# Fitting an antibody to a Pseudomonas SMI1/KNR4 family protein

A tryptophan on a loop, flanked by charged residues and short helices, marked the site where an antibody Fv was modelled against its target, an SMI1/KNR4 family protein from Pseudomonas. All structures and binding effects described here were computed, and none was measured.

Target: MSKTRVIGTTLSAIASAEKELNRTFPTSFSRWLLANNGRSLGGLVVFPVFDSRDPRKTWDSIVRNYTSGWQAWLENFSQLPERFAPLLPFAEFGTGDYYCFDYDAQGASGEPAVVLWDHETGSARRFADDFEQWLSSVDPAP

Starting antibody: VH: EVTLKESGPALVKPTQTLTLTCTFSGFPLKSEYDGVGWIRQPPGKALEWLANIYAEDVKAYNPSLKNRLTISKDTSKNQVVLTMTNMDPVDTATYYCARSDLSSFDVWGQGTMVTVSS VL: DIQMTQSPSSLSASVGDRVTITCLASEDIRNKLAWYQQKPGKAPKLLIYAAKKLESGVPSRFSGSGSGTDYTLTISSLQPEDFATYYCQQDKDMLFTFGGGTKVEIK

In silico complex, binder last:
Amino acid sequence: MSKTRVIGTTLSAIASAEKELNRTFPTSFSRWLLANNGRSLGGLVVFPVFDSRDPRKTWDSIVRNYTSGWQAWLENFSQLPERFAPLLPFAEFGTGDYYCFDYDAQGASGEPAVVLWDHETGSARRFADDFEQWLSSVDPAP
Amino acid sequence: EVTLKESGPALVKPTQTLTLTCTFSGFPLKSEYDGVGWIRQPPGKALEWLANIYAEDVKAYNPSLKNRLTISKDTSKNQVVLTMTNMDPVDTATYYCARSDLSSFDVWGQGTMVTVSS
Amino acid sequence: DIQMTQSPSSLSASVGDRVTITCLASEDIRNKLAWYQQKPGKAPKLLIYAAKKLESGVPSRFSGSGSGTDYTLTISSLQPEDFATYYCQQDKDMLFTFGGGTKVEIK
């Protein structure tokens, strides 16, 4: 018997992920996670925070993608460590490229800008001023 | 210093229930990202994952064995307990407990050999 | 469920040889792969996590490579203490599947 999926999360789960990453999420991202954690966006994967109410669905979390997946890419580009230090990957589209928060850059809201990190070159380009603008670009639903 | 040690019977009869205890130290099993897992290895065979338990009683089981397995923890004793029902001679193996962190099983117990025979 | 196919099942090599061992996952595991070394009568020892990261205290002659579904463990110059059985293991799906193992024997 399959369990009902859990969409959204709690402040406690968010705080736990932030502690493990030693990063504070942009406020707009935290707000989105509270209501939308684990939500499918078609081919776009926004990494969830782990939520023990639906552990298998949220296992492939932002924390695990940072500590496992992202670290493997760091080994590919070990000569470019400063390009990775301010970046926190939060979403991907199946190409190997990541959307990342850039903690060294801000948009008009004062939140980290969103960059698109290119897995072939190890470089990143600015994509949006913050998570809210990024979300509007990739999820056009009214 | 993280340590884990398995304890339980060396011999079990077919159809009996096996109960194994993992006693650990050096980590508090409080983070949802730290867990304890059980892995077994029949003589001369490959490693087989059995079950994991994390904080807040989050659990995962090997799907092929989940009807036979129960994993639990006793935080007052720093112990994780695995129960496996309806033992059969094919379940003869060395049973390991290990710490599960974000990426791997990074610290293992020495293992305990369990023989299932009449 | 994610299946892990490890090859070869055994190989013979001499001290100083370059040795490669492969694991194929039945689906993309996004680098969520570890490699373990096991000597007879001992518990497995973690060598590599996150596909490519060396565990503390592991010699630099060990390296991991690959991505997606295809992963490789390489020993650049085999030493006498490296004769052991090696296992890969994925944890992308919270089901922690091991490969079948590769026994590395002295030639």

Numbering ran sequentially along each chain. Antibody residues are labelled heavy-chain or light-chain, and all others belong to the target. Each round modified the best design so far, called the reference, and only improvements were carried forward.

## The first loops of both chains

Round 1 put aspartate in place of heavy-chain Glu32, which hydrogen-bonded to Ser16 and touched Phe50, and leucine in place of light-chain Arg30, which formed salt bridges with Asp60 and Glu92 and a hydrogen bond with Asn65. Given these substitutions, predicted binding dropped sharply. No reliable complex emerged. Leucine cannot pair with acidic residues, a plausible cause, although the shortened heavy-chain side chain may have contributed.

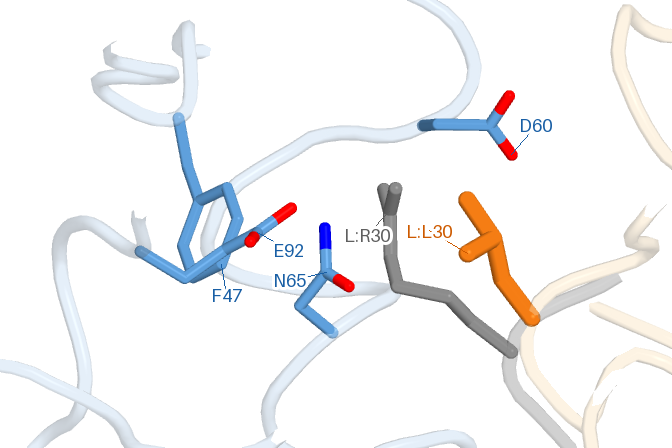
Leucine (new, orange) in place of light-chain Arg30 (old, gray), with target Asp60, Asn65 and Glu92 (blue). Throughout, dashed lines are the polar contacts of just the one model drawn; the text counts only contacts that most of the models share.

Round 2 tried tyrosine in place of the same salt-bridging light-chain Arg30, and aspartate in place of light-chain Asn31, which rested on Ala72. Modelled binding deteriorated greatly versus the reference. Again the antibody could not be placed with confidence. Removing a positive charge while adding a negative one probably suited the acidic patch poorly.

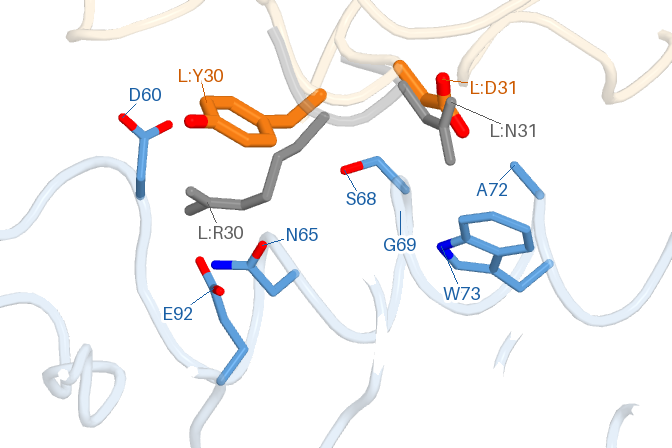
Tyrosine and aspartate in place of light-chain Arg30 and Asn31, with target Asp60, Ala72 and Glu92.

Round 3 introduced phenylalanine in place of light-chain Asn31, the neighbour of Ala72. The computed verdict was favorable, and this design became the reference. The ring lay against Gly69, Ala72 and Trp73. Glycine and alanine leave a helix face relatively flat, and a ring probably covered it better than a small amide.

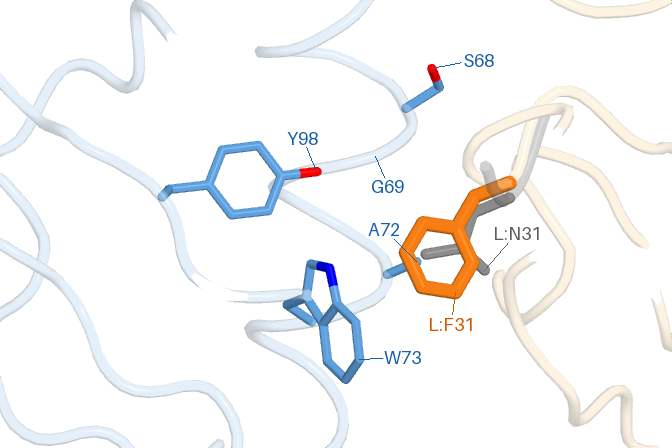
Phenylalanine in place of light-chain Asn31, with target Gly69, Ala72 and Trp73.

## The Arg56 patch and the Trp73 helix

Round 4 put isoleucine in place of light-chain Leu95, which leaned on Arg56 from CDR-L3. Predicted binding dropped. Isoleucine still touched Arg56, but the backbone of light-chain Asp93 lost a hydrogen bond to that arginine, gained in round 3. Branching nearer the backbone may have shifted the loop.

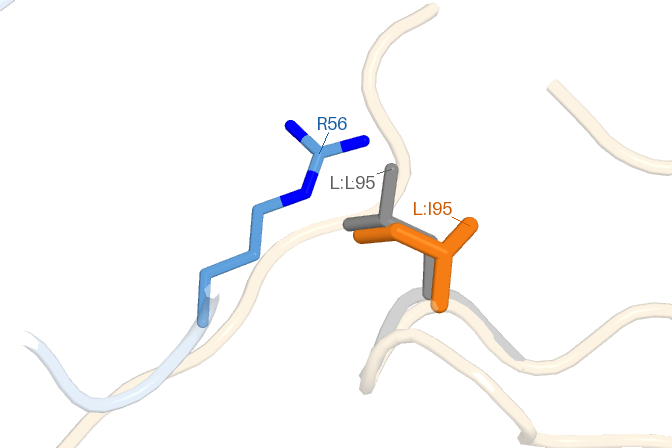
Isoleucine in place of light-chain Leu95, with target Arg56.

Round 5 combined aspartate in place of heavy-chain Tyr33, which contacted Glu20 and Val63, with tyrosine in place of light-chain Met94, which spanned Pro55, Arg56 and Trp59. Expected binding deteriorated severely against the reference. No dependable pose remained to explain why. Repulsion from Glu20 and crowding near Trp59 were both possible.

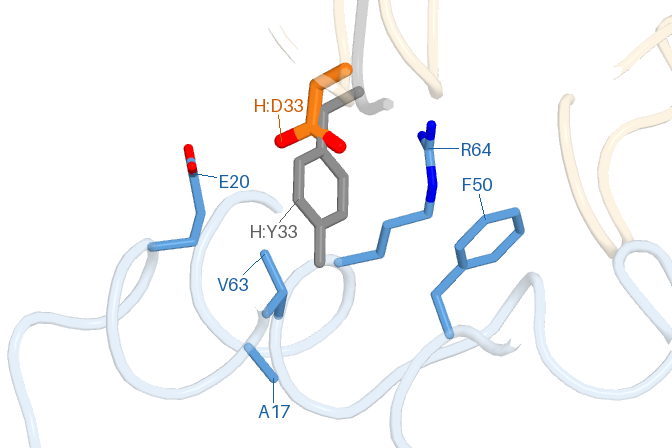
Aspartate in place of heavy-chain Tyr33, laid onto the earlier design's pose, with target Glu20, Phe50 and Val63.

Round 6 tested methionine in place of light-chain Phe31, which covered Gly69, Ala72 and Trp73. The modelled verdict was strongly unfavorable. Methionine only grazed Ala72, light-chain Lys52 let go of Ala72 and Asn76, and the light-chain Asp93 backbone bond disappeared. Hydrophobicity alone apparently could not replace a flat ring.

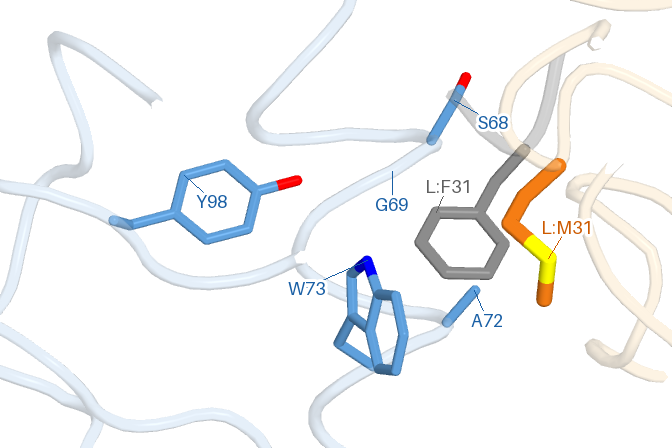
Methionine in place of light-chain Phe31, with target Gly69, Ala72 and Trp73.

Round 7 set leucine in place of light-chain Met94, which lay across Pro55, Arg56 and Trp59. Predicted binding fell steeply. Leucine kept Pro55 and Trp59 but missed Arg56, which also lost its bond to the light-chain Asp93 backbone. The branched side chain seemed to lack methionine's reach.

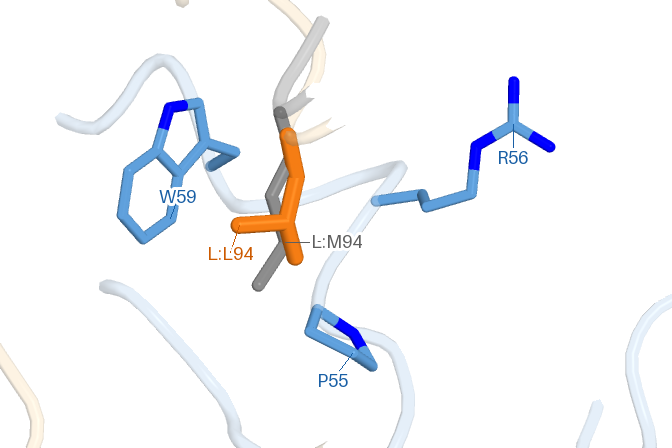
Leucine in place of light-chain Met94, with target Pro55, Arg56 and Trp59.

Round 8 paired arginine in place of heavy-chain Asp101, which brushed Arg64, with leucine in place of light-chain Phe31, the ring over Gly69, Ala72 and Trp73. Computed binding worsened relative to the reference. The arginine found no lasting partner, and leucine retained only Trp73. Reduced coverage of the helix would agree with round 6, but the two effects could not be separated.

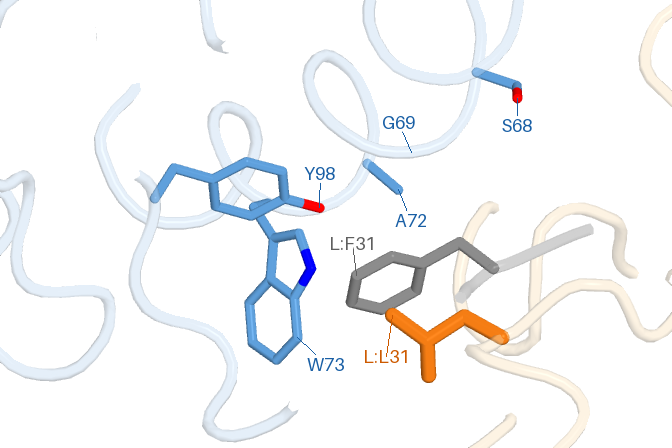
Leucine in place of light-chain Phe31, with target Gly69, Ala72 and Trp73.

## Around Arg64 and Trp59

Round 9 put phenylalanine in place of light-chain Lys32, which formed a salt bridge with Asp60, hydrogen-bonded to Asn65 and touched Arg64 and Ser68. The predicted verdict was favorable, and the substitution joined the reference. The ring gave up both polar bonds and settled against Arg64, Asn65 and Ser68. Meanwhile heavy-chain Tyr33 left Glu20, gaining contacts with Trp59 and Arg64 and a hydrogen bond to Ser61. Broader packing, and one less positive charge beside Arg64, probably outweighed the lost bonds.

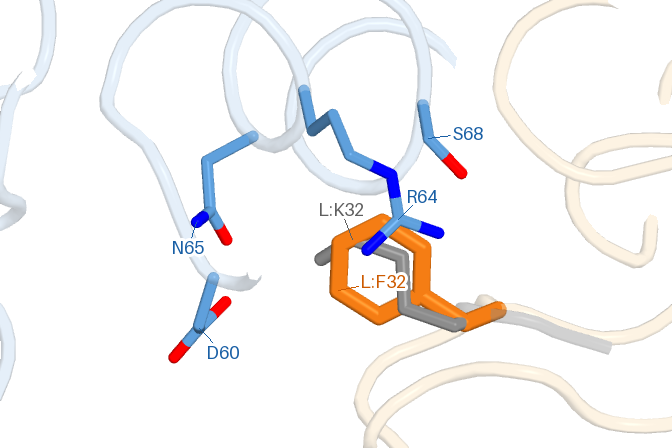
Phenylalanine in place of light-chain Lys32, with target Asp60, Arg64, Asn65 and Ser68.

Round 10 tried valine in place of light-chain Met94, still against Pro55, Arg56 and Trp59. Modelled binding declined. Valine missed Pro55, presumably being too short, and light-chain Asp93 exchanged its backbone bond to Arg56 for a salt bridge.

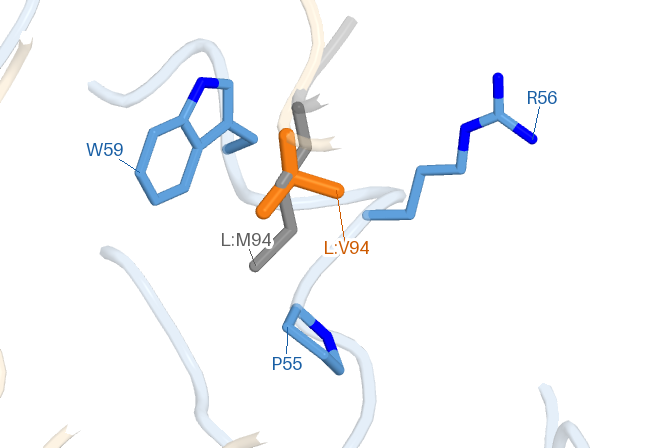
Valine in place of light-chain Met94, with target Pro55, Arg56 and Trp59.

Round 11 used isoleucine in place of heavy-chain Ser31, a hydrogen-bond partner of Glu20, and glutamine in place of light-chain Leu95, which touched Arg56. Expected binding deteriorated versus the reference. Glutamine stayed against Arg56, while isoleucine made no persistent contact. Either the missing hydroxyl or the more polar neighbour for Arg56 could have been responsible.

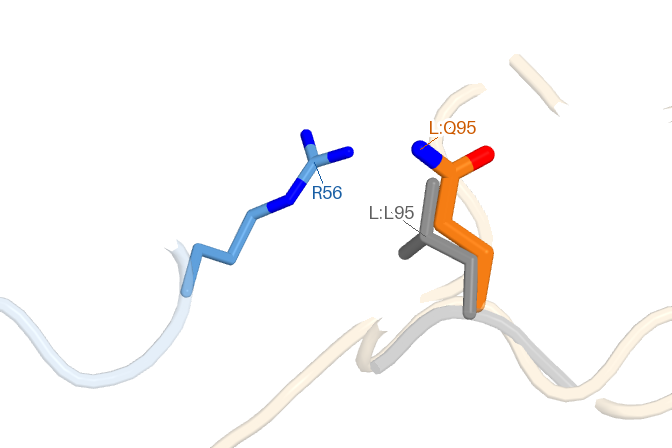
Glutamine in place of light-chain Leu95, with target Arg56.

Round 12 put isoleucine in place of heavy-chain Val58, which met Phe50, Ser52 and Pro55, and tryptophan in place of light-chain Asp91, which formed a salt bridge with Arg64 and a backbone hydrogen bond with Trp59. The computed verdict was strongly unfavorable. Isoleucine kept all of valine's partners. Tryptophan preserved the backbone bond and lay against Arg64, while heavy-chain Tyr33 lost Trp59, Ser61 and Arg64. Trading a charge pair for bulk seemed the likelier cause, though it was not tested alone.

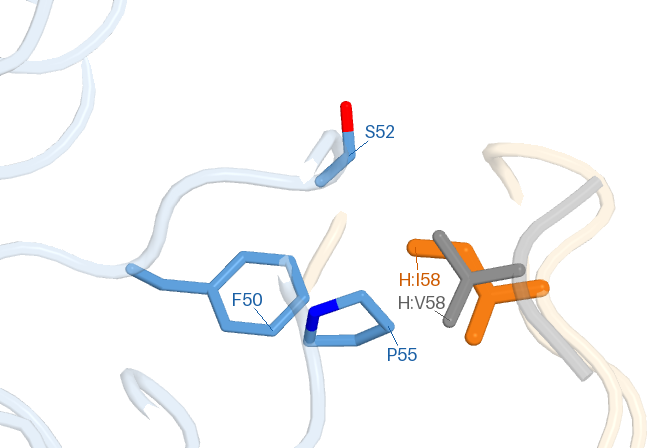
Isoleucine in place of heavy-chain Val58, with target Phe50, Ser52 and Pro55.

Round 13 combined glutamate in place of light-chain Asp91, the partner of Trp59 and Arg64, with isoleucine in place of light-chain Met94, on Pro55, Arg56 and Trp59. Predicted binding dropped. Glutamate kept the salt bridge and added hydrogen bonds, but isoleucine, like valine, missed Pro55, and the light-chain Asp93 backbone bond vanished. The new polar contacts apparently did not offset the losses.

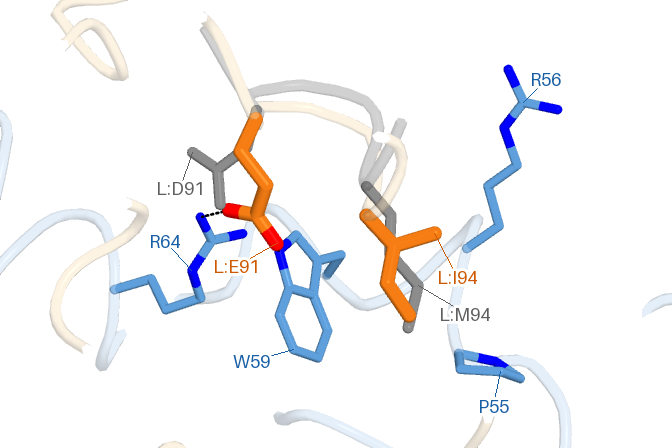
Glutamate and isoleucine in place of light-chain Asp91 and Met94, with target Pro55, Arg56, Trp59 and Arg64.

Round 14 tested phenylalanine in place of light-chain Met94, on the same patch. Modelled binding weakened against the reference. The ring reached Pro55, Arg56 and Trp59, yet Arg56 lost both its contact with light-chain Leu95 and its bond to light-chain Asp93. Every replacement for this methionine that gave a reliable pose broke that backbone bond, suggesting that a slender, flexible side chain left the loop best positioned.

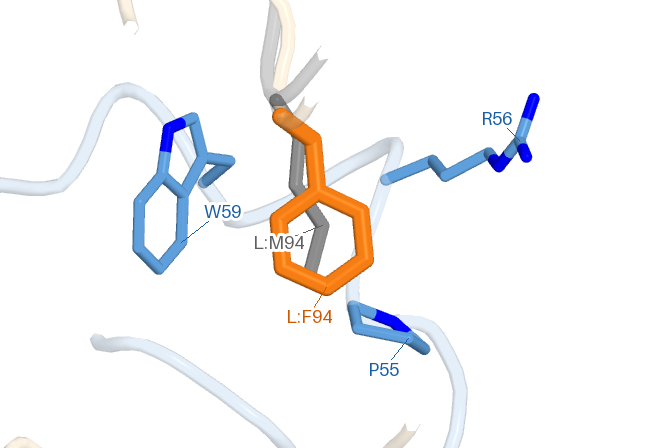
Phenylalanine in place of light-chain Met94, with target Pro55, Arg56 and Trp59.

## The Phe50 and Glu75 flanks

Round 15 put proline in place of heavy-chain Glu32, which hydrogen-bonded to Ser16 and touched Phe50, and arginine in place of light-chain Lys53, which lay against Glu75 in a salt bridge. The predicted verdict was favorable, and both entered the reference. Proline kept only Phe50, while arginine held Glu75 and also reached Gln71. A stiffer CDR-H1, the broader guanidinium group, or both may have helped.

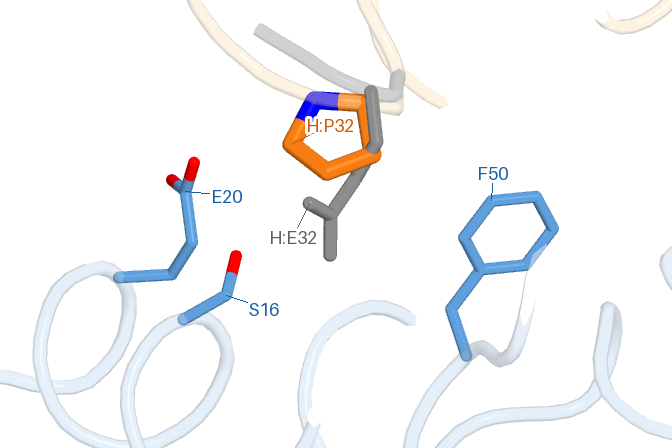
Proline in place of heavy-chain Glu32, with target Ser16, Glu20 and Phe50.

Round 16 tried phenylalanine in place of heavy-chain Tyr33, which contacted Phe50, Trp59, Val63 and Arg64 and hydrogen-bonded to Ser61, and isoleucine in place of heavy-chain Leu102, which skimmed Trp59, Arg64 and Thr67. Computed binding stayed about level, so the reference stood. Phenylalanine preserved the packing without the Ser61 bond, and isoleucine met Arg64 through packing and a backbone hydrogen bond. The hydroxyl may have mattered little, or the effects may have cancelled.

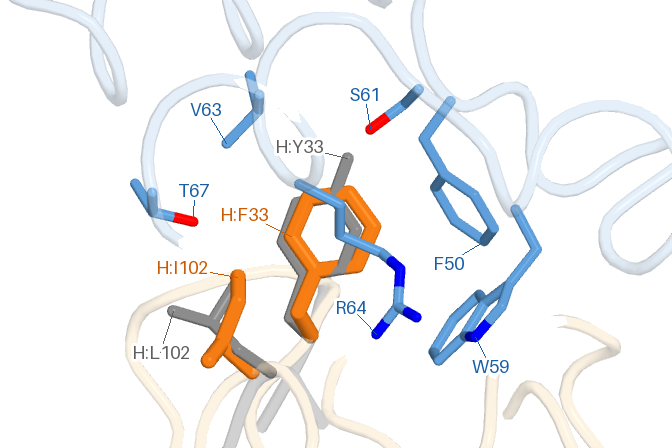
Phenylalanine and isoleucine in place of heavy-chain Tyr33 and Leu102, with target Phe50, Trp59, Ser61 and Arg64.

## The whole interface

The best design came from round 15 and was predicted to bind far better than the start, with a confidently modelled interface. It carried heavy-chain Pro32 and the light-chain residues Phe31, Phe32 and Arg53.

Final antibody: VH: EVTLKESGPALVKPTQTLTLTCTFSGFPLKSPYDGVGWIRQPPGKALEWLANIYAEDVKAYNPSLKNRLTISKDTSKNQVVLTMTNMDPVDTATYYCARSDLSSFDVWGQGTMVTVSS VL: DIQMTQSPSSLSASVGDRVTITCLASEDIRFFLAWYQQKPGKAPKLLIYAAKRLESGVPSRFSGSGSGTDYTLTISSLQPEDFATYYCQQDKDMLFTFGGGTKVEIK

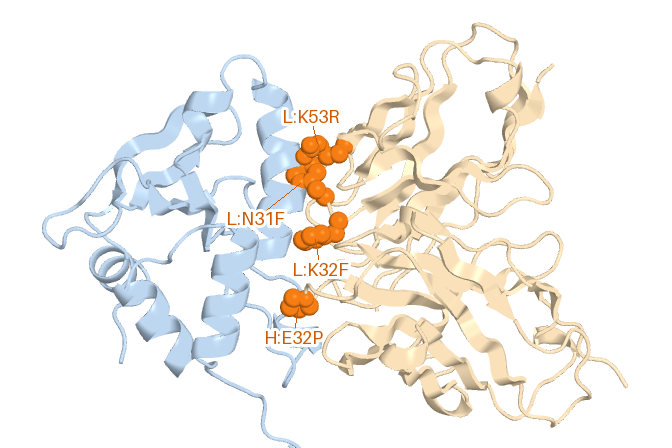
The final complex, with the target pale blue, the antibody pale orange and side chains that differ from the start as orange spheres.

The predictions favored aromatic rings at light-chain positions 31 and 32, along the helical surface from Arg64 to Trp73, and each was supported by a single substitution. They favored methionine at light-chain 94 across Pro55, Arg56 and Trp59, with leucine beside it at light-chain 95.

On the weaker evidence of paired substitutions, they also favored complementary charges: light-chain Arg30 for Asp60 and Glu92, light-chain Asp91 for Arg64, and light-chain Arg53 for Glu75. Near Phe50, the preferred heavy-chain residues were serine at 31, proline at 32 and an aromatic ring at 33.

The predictions argued against aliphatic side chains at light-chain 31, branched or aromatic ones at light-chain 94 and, less certainly, removing the charge at light-chain 30 or 91.